# Tuning an antibody Fv against a Paracoccaceae SCP2 domain-containing protein

The target, an SCP2 domain-containing protein from Paracoccaceae: MSAILEHAVARLSQKIAKFDGVIKFSIIDEGEILLDQKGVRIEGGPSQATLTASADVFEKILLSELNAMTAYMSGKLQINGDMSVVMRLARALSA

The starting Fv, numbered sequentially along each chain: VH: QVQLVQSGAEVKKPGASVKVSCKASGYDFTKMILSWVRQAPGQGLEWMGVIGVGGRTLYAQKLQGRVTMTTDTSTSTAYMELRSLRSDDTAVYYCARLLNSYLDVWGQGTTVTVSS VL: DIQMTQSPSSLSASVGDRVTITCRASEDIAKFLSWYQQKPGKAPKLLIYAADNLQTGVPSRFSGSGSGTDFTLTISSLQPEDFATYYCQQVTLTITFGQGTKLEIK

Backbone model:
Amino acid sequence: MSAILEHAVARLSQKIAKFDGVIKFSIIDEGEILLDQKGVRIEGGPSQATLTASADVFEKILLSELNAMTAYMSGKLQINGDMSVVMRLARALSA
Amino acid sequence: QVQLVQSGAEVKKPGASVKVSCKASGYDFTKMILSWVRQAPGQGLEWMGVIGVGGRTLYAQKLQGRVTMTTDTSTSTAYMELRSLRSDDTAVYYCARLLNSYLDVWGQGTTVTVSS
Amino acid sequence: DIQMTQSPSSLSASVGDRVTITCRASEDIAKFLSWYQQKPGKAPKLLIYAADNLQTGVPSRFSGSGSGTDFTLTISSLQPEDFATYYCQQVTLTITFGQGTKLEIK
Repeated sequence: MSAILEHAVARLSQKIAKFDGVIKFSIIDEGEILLDQKGVRIEGGPSQATLTASADVFEKILLSELNAMTAYMSGKLQINGDMSVVMRLARALSA
Repeated sequence: QVQLVQSGAEVKKPGASVKVSCKASGYDFTKMILSWVRQAPGQGLEWMGVIGVGGRTLYAQKLQGRVTMTTDTSTSTAYMELRSLRSDDTAVYYCARLLNSYLDVWGQGTTVTVSS
Repeated sequence: DIQMTQSPSSLSASVGDRVTITCRASEDIAKFLSWYQQKPGKAPKLLIYAADNLQTGVPSRFSGSGSGTDFTLTISSLQPEDFATYYCQQVTLTITFGQGTKLEIK
């Protein structure tokens, strides 16, 4: 079990408790985190959208050190699946 | 030094399309993220969309379905095409490089006039 | 979309004055805010990035401050070449500009 994954779950849980949709966070070389109506947890499986990046990139985005649009447009963040669900997630994380 | 040079002014009729070019120099175009911004006469700046690495795009919701942004890496040129033109599309159209959260280099602008 | 509201919409000032322009975001945008200057017939020019960083080649009389939702552009001693329209701009997953502040000579 990756300490990086456990830390990521804890930090993401502080920002969002649950989400009306299914988002998967794929952390390169570490594993997967799932966010849905049950909350945030270390879990793989199907999702409406998958966000893929290094742990460092995800951390910088959560700390507002790297803008998410710029990360996506530069290729540091990959997004596969339903972009409308990702846009709803972005708003939920800003609130 | 990074420069963005845009194509010349266009006059169009309602219902037509326009395609504005933006040629970049002085930077690795394959890493460039370019935003398109327009400004109607006497009005403020309005974001249209952005194109990034690998041809990724995001468009302003108002323009979704009418705008297409593309690139040609062999000529270091970005393109913005706006279809089904209306008179309220009359504006100066700018391309600008997005660097993280800011637009640090701007093209000179392209005036597009839509009139019957 | 995040709305950016600038205040005031227009302002008359004299050379040498201290000028302050504000920008308010409808949501927390951290420090992802930029300020631009635009003179008639010209493209906008970047002044301040990431809320408070001065762009290279911009005079030190310009400064920015703020974080979250409330941001300020300050010109400490207005010069004749500073008469222009000023825009703030945010980026999240969209880009939004403020409506602009026109600065005129008194």

Every structure and binding outcome here was computed, so read them as predictions, not measurements.

## CDR-L3 and CDR-H2 around target N67 to S74

Here's what light V91K with light T92P did in round 1: it sharply lowered predicted affinity. Light V91, in CDR-L3, had rested against target N67 and M69 and hydrogen-bonded to N67 through its backbone. Lysine kept only the M69 contact, while proline, like threonine before it, just grazed both residues.

Heavy W47 and V50 also came off target M69, and light L93 off target A68. A charge beside a greasy methionine could have been responsible, as could a proline reshaping the loop. The starting design stayed.

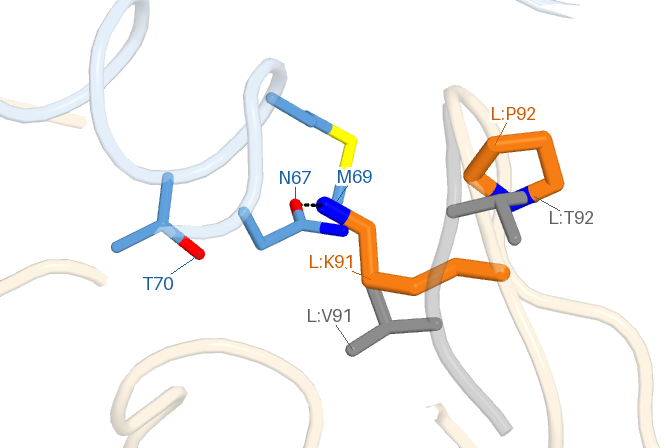
Light V91K and T92P beside target N67, M69 and T70, with old side chains in gray, new ones in orange and target residues in blue. Dashes in these pictures mark polar contacts in a single prediction; the text counts only contacts that most of the models share.

Round 2, heavy V53A with heavy L98K, registered a drop in predicted affinity. In CDR-H2, alanine preserved valine's backbone-to-backbone hydrogen bond with target M73 and its contact with target S74. In CDR-H3, leucine had only brushed target M69 and T70, whereas lysine lay against M69 and hydrogen-bonded to T70. Those contacts don't explain the loss, though partly burying a charge may have cost more than the bond returned.

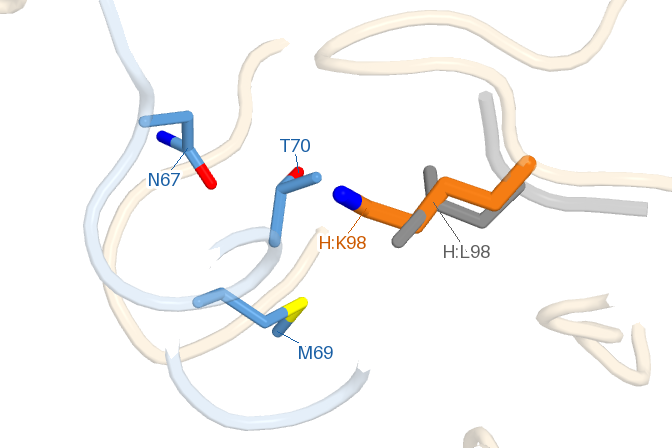
Heavy L98K near target N67, M69 and T70.

Benchmarked against the best design so far, round 3's heavy G52L and T57S variant ranked far lower for predicted binding. Both original CDR-H2 residues had sat at the fringe of target M73. The variant could not be placed reliably on the target, leaving no new contacts to interpret. Glycine allows tight spacing and unusual backbone angles, which made its replacement the likelier suspect.

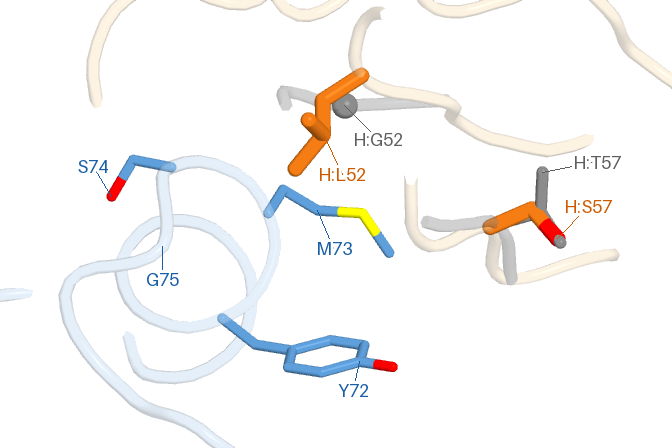
Heavy G52L and T57S, overlaid on the earlier design's pose, with target Y72, M73, S74 and G75.

After heavy G52P and light V91L in round 4, the binder showed a loss in modelled affinity. Proline made fuller contact with target M73 than glycine had, and leucine kept both interactions with target N67 but let go of M69.

Heavy N100 gained a hydrogen bond to the target E65 backbone. However, heavy V53 lost its backbone bond with target M73, and heavy W47 and V50 left target M69. The new contacts apparently did not make up for a poorer fit around the methionines.

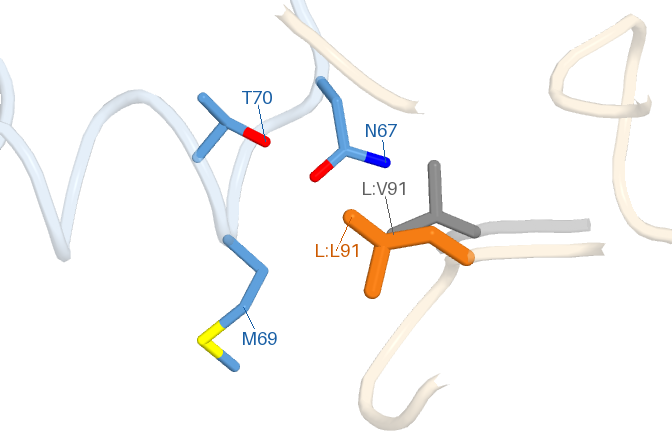
Light V91L with target N67, M69 and T70.

## CDR-H3 and its neighbours near target T70

In round 5, the binder with heavy N100E and light T92D was predicted to be comparable to the best design so far. Heavy N100 had hardly reached target T70, and the glutamate hydrogen-bonded to it through its backbone. Light position 92 remained marginal to target N67 and M69. Neither acidic side chain found a charged partner, which may explain the tie. The pair was not kept.

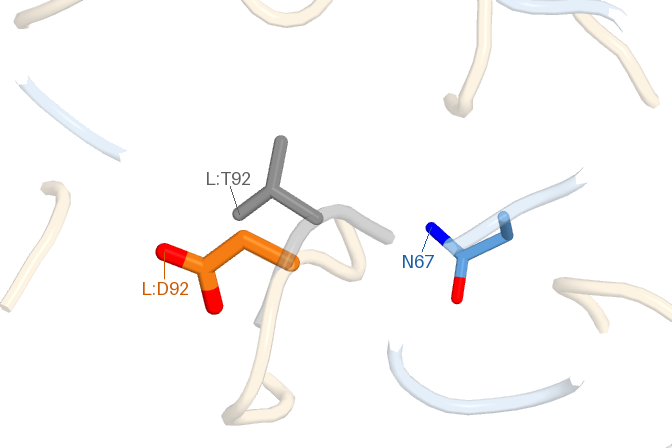
Light T92D next to target N67.

What heavy V50I and S101D did in round 6 was leave predicted affinity about unchanged. Isoleucine, one carbon larger, covered target M69 and M73 from CDR-H2 as valine had. Aspartate turned serine's glancing contact with target T70 into a hydrogen bond, but such bonds compete with water and often yield little. The starting design remained the parent.

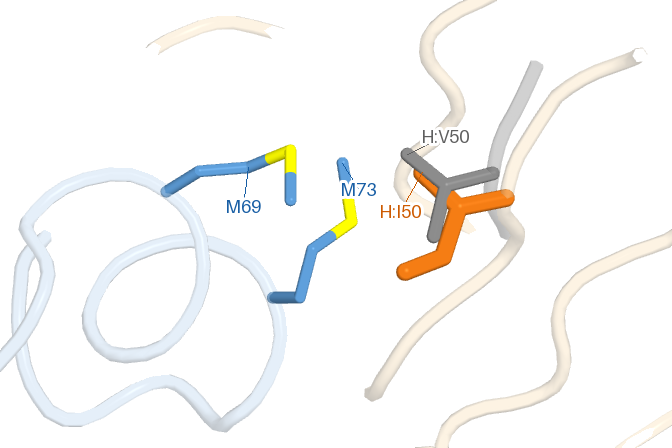
Heavy V50I with target M69 and M73.

Round 7 combined heavy S101L with light V91I, and the affinity prediction went down. Where serine had skimmed target T70, leucine leaned on target N67. Isoleucine retained the backbone bond to N67 and the contact with target M69, but stopped packing against N67. Across the interface, heavy I33 and V53 both lost target S74, suggesting that added bulk on one side had tilted the other away.

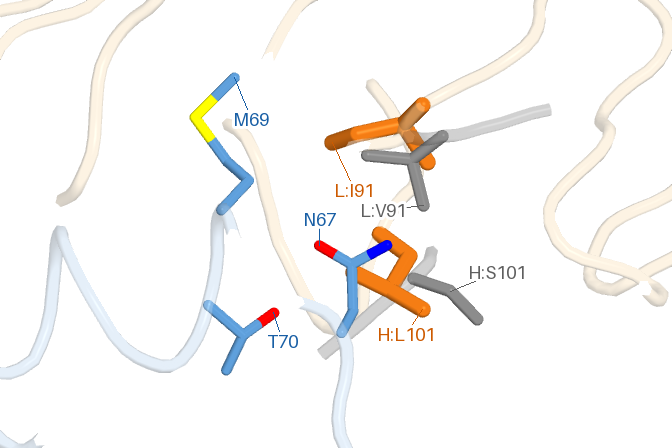
Light V91I and heavy S101L around target N67, M69 and T70.

## CDR-H2 and the light chain loops

Set against the best design so far, the heavy L58P and light F32M variant of round 8 ranked much lower for computed binding. Heavy L58 had spanned target M69 and M73, and light F32, in CDR-L1, had covered target loop residues S64, L66 and N67. No trustworthy placement emerged for the variant. Proline may have distorted CDR-H2, and flexible methionine may have been a poor substitute for a flat ring.

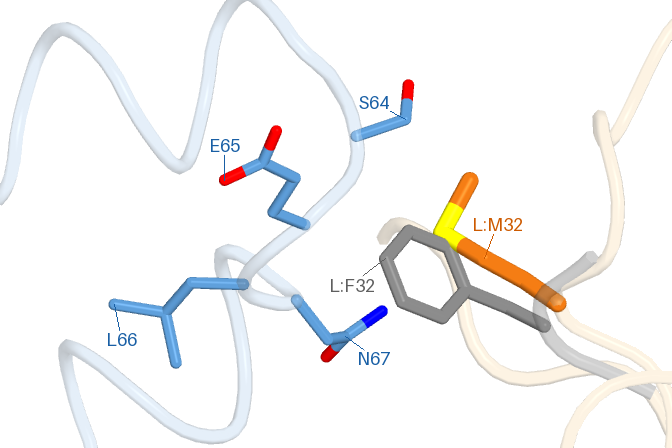
Light F32M, overlaid on the earlier design's pose, with target S64, E65, L66 and N67.

Following heavy G52L and T57R in round 9, the binder showed a large loss in expected affinity. Leucine pressed on target M73, which glycine had only grazed, while position 57 stayed peripheral. Heavy R56 gained a hydrogen bond to the target L77 backbone, but heavy V53 lost its bond with target M73, and both it and heavy I33 lost target S74.

As in round 4, a side chain at heavy 52 coincided with losing that backbone bond. Glycine probably lets the loop approach closely enough to form it.

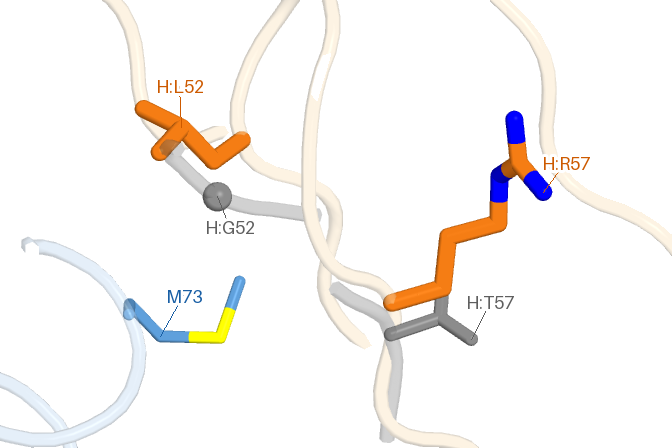
Heavy G52L and T57R beside target M73.

Round 10's binder, with light L93W and I95M, was a stronger predicted hit than the best design so far. In CDR-L3, L93 had touched target A68, M69, M87 and A90. Tryptophan gave up A90, kept the others and reached target Y72, I79 and M83. Methionine took over isoleucine's contact with target M69.

The gain came even though heavy W47 and V50 left target M69 and light V91 no longer packed against target N67. The broad indole plausibly filled a hydrophobic recess between the target's helices and the strand bearing I79, although neither mutation was tested alone. Both were carried forward.

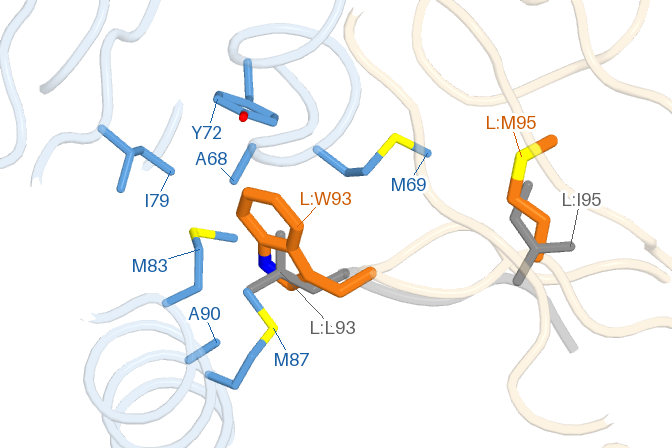
Light L93W and I95M among target A68, M69, Y72, I79, M83, M87 and A90.

## CDR-H1, CDR-L1 and nearby loops

Here's what heavy I33V and S101M did to that new parent in round 11: they lowered predicted affinity. In CDR-H1, valine still met target M73 and S74, though with less hydrophobic surface to offer. Methionine settled against target N67, which serine had scarcely touched. That echoed round 7 and hinted that greasy bulk at heavy 101 suits this polar spot poorly.

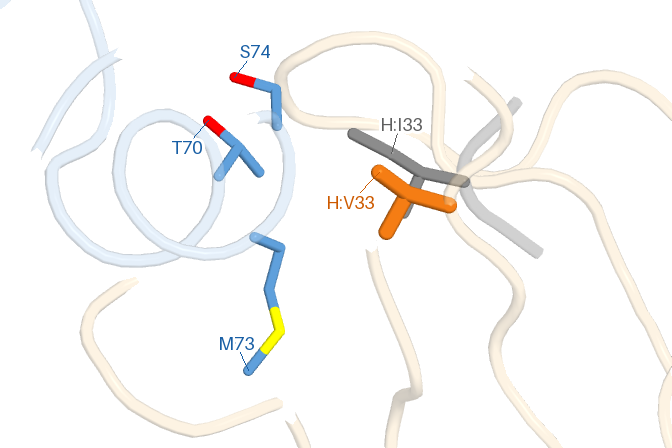
Heavy I33V with target T70, M73 and S74.

For light F32H with light M95F, round 12 flagged a fall in modelled affinity. Histidine only skimmed target S64 and N67, where phenylalanine had lain against both and L66. At light 95, the new phenylalanine lost methionine's hold on target M69 and found no stable replacement. Histidine was probably too small and polar for its site, and phenylalanine too rigid for the other.

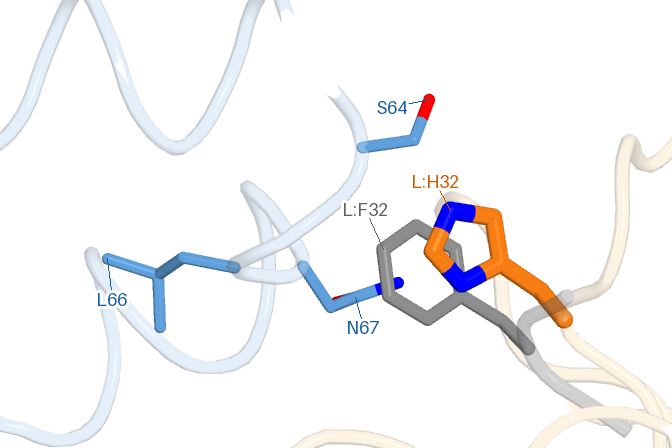
Light F32H facing target S64, L66 and N67.

## The heavy chain along target T70 to S74

Compared with the best design so far, the heavy T57W and N100Y variant in round 13 ranked lower for predicted binding. Tryptophan merely brushed target Y72 and M73, little more than threonine had managed. Heavy N100 already had a backbone hydrogen bond to target T70 in this parent, and tyrosine kept it. Light V91 gained contact with target M69. Neither ring found a pocket, but the contacts leave the loss unexplained.

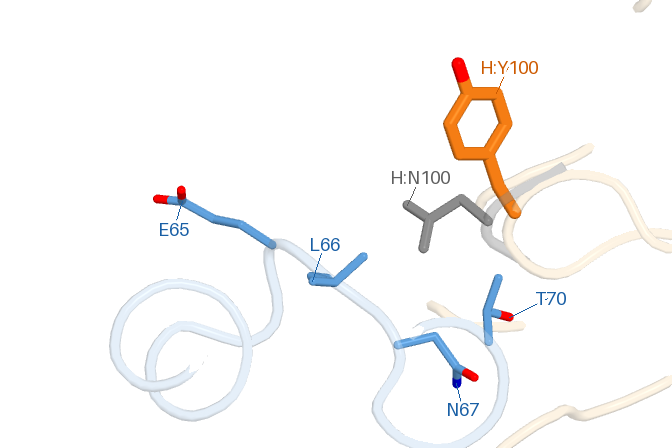
Heavy N100Y near target E65, L66, N67 and T70.

After heavy V53Q and L58D in round 14, the binder lost predicted affinity. Glutamine maintained valine's backbone bond with target M73 and its contact with target S74. Aspartate, however, largely withdrew from target M69 and M73, which leucine had covered. A carboxylate is a poor partner for methionines, so heavy L58D was the more likely cause.

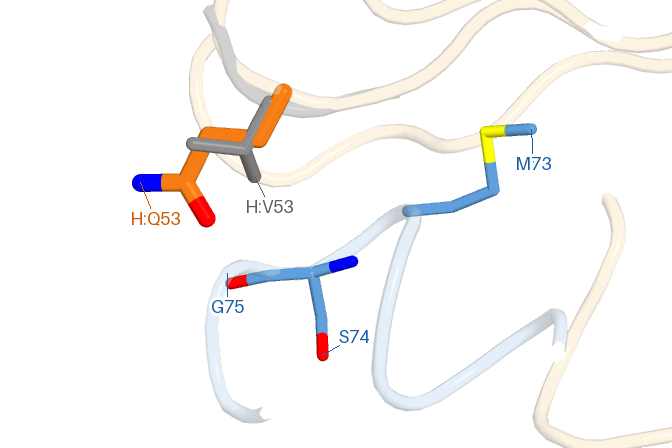
Heavy V53Q alongside target M73, S74 and G75.

With heavy G52Y and S101L, round 15's binder was a far weaker predicted hit than the best design so far. The glycine had lain just within reach of target M73, and the serine near target N67 and T70. The variant's placement was too uncertain to read, but both mutations added bulk where it had accompanied losses before.

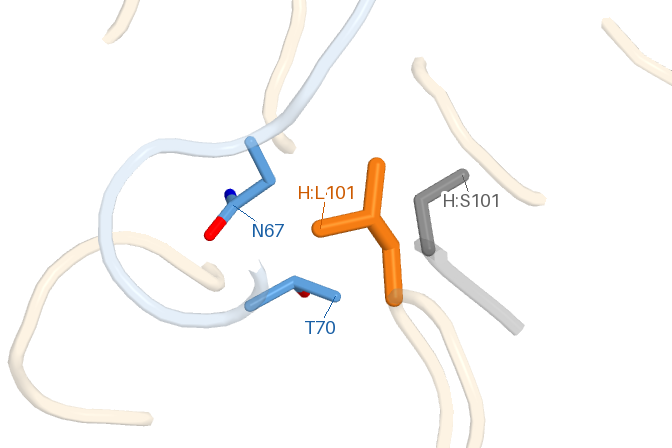
Heavy S101L with target N67 and T70.

## The light chain rim

In round 16, the effect of light I29V and T92S was to raise predicted affinity. Neither isoleucine nor valine at position 29, in CDR-L1, made lasting contact with the target, and serine grazed target N67 and M69 just as threonine had. These contacts don't account for the gain, though trimming a methyl group from each residue may have helped the loops settle. Both mutations were kept.

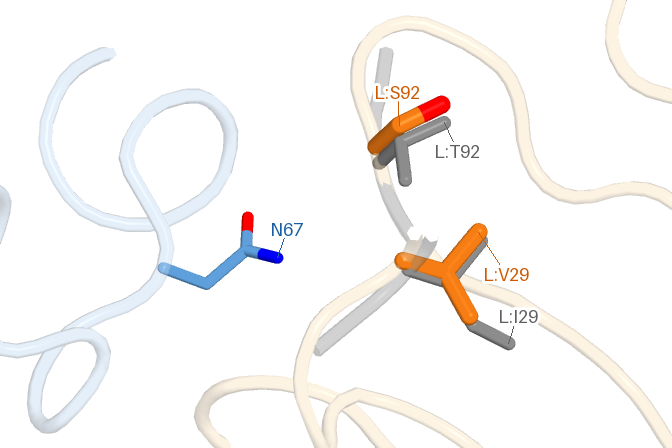
Light T92S and I29V shown with target N67.

## The interface as a whole

The best design overall carried light I29V, T92S, L93W and I95M with an unchanged heavy chain, and its predicted binding was far better than that of the start.

Its sequence: VH: QVQLVQSGAEVKKPGASVKVSCKASGYDFTKMILSWVRQAPGQGLEWMGVIGVGGRTLYAQKLQGRVTMTTDTSTSTAYMELRSLRSDDTAVYYCARLLNSYLDVWGQGTTVTVSS VL: DIQMTQSPSSLSASVGDRVTITCRASEDVAKFLSWYQQKPGKAPKLLIYAADNLQTGVPSRFSGSGSGTDFTLTISSLQPEDFATYYCQQVSWTMTFGQGTKLEIK

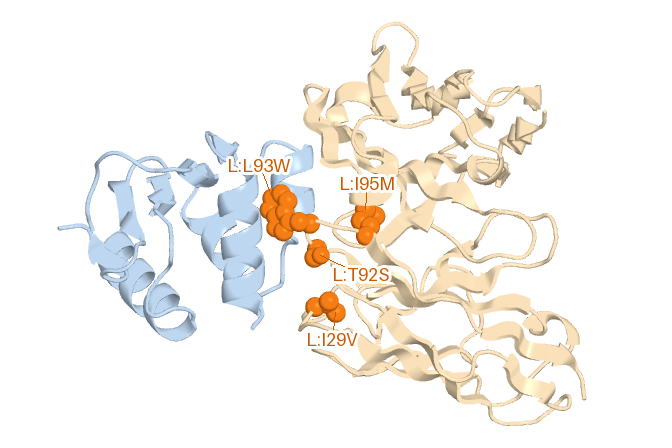
The final complex, with the target in pale blue, the binder in pale orange and side chains that differ from the start as orange spheres.

The predictions favored hydrophobic cover for target M69, M73 and the patch extending to I79, M83 and M87. On the light chain, that meant tryptophan at 93 paired with flexible methionine at 95, plus phenylalanine at 32 over the target loop and compact valine at 91, its backbone bonded to target N67. On the heavy chain, it meant aliphatic side chains at 33, 50, 58 and 98, with glycine at 52 apparently leaving room for the backbone bond between heavy V53 and target M73.

Polar contacts framed this core in the final model. Heavy R56 bonded to the target Y72 backbone, and heavy N100 to target E65, N67 and T70. Light E27 formed a salt bridge with target R91 and a hydrogen bond to target S94.

Since mutations came in pairs, rules for single positions remain inferences. Still, the predictions argued against replacing heavy G52, enlarging light V91, adding greasy bulk at heavy 101, or putting charges against the target's methionines.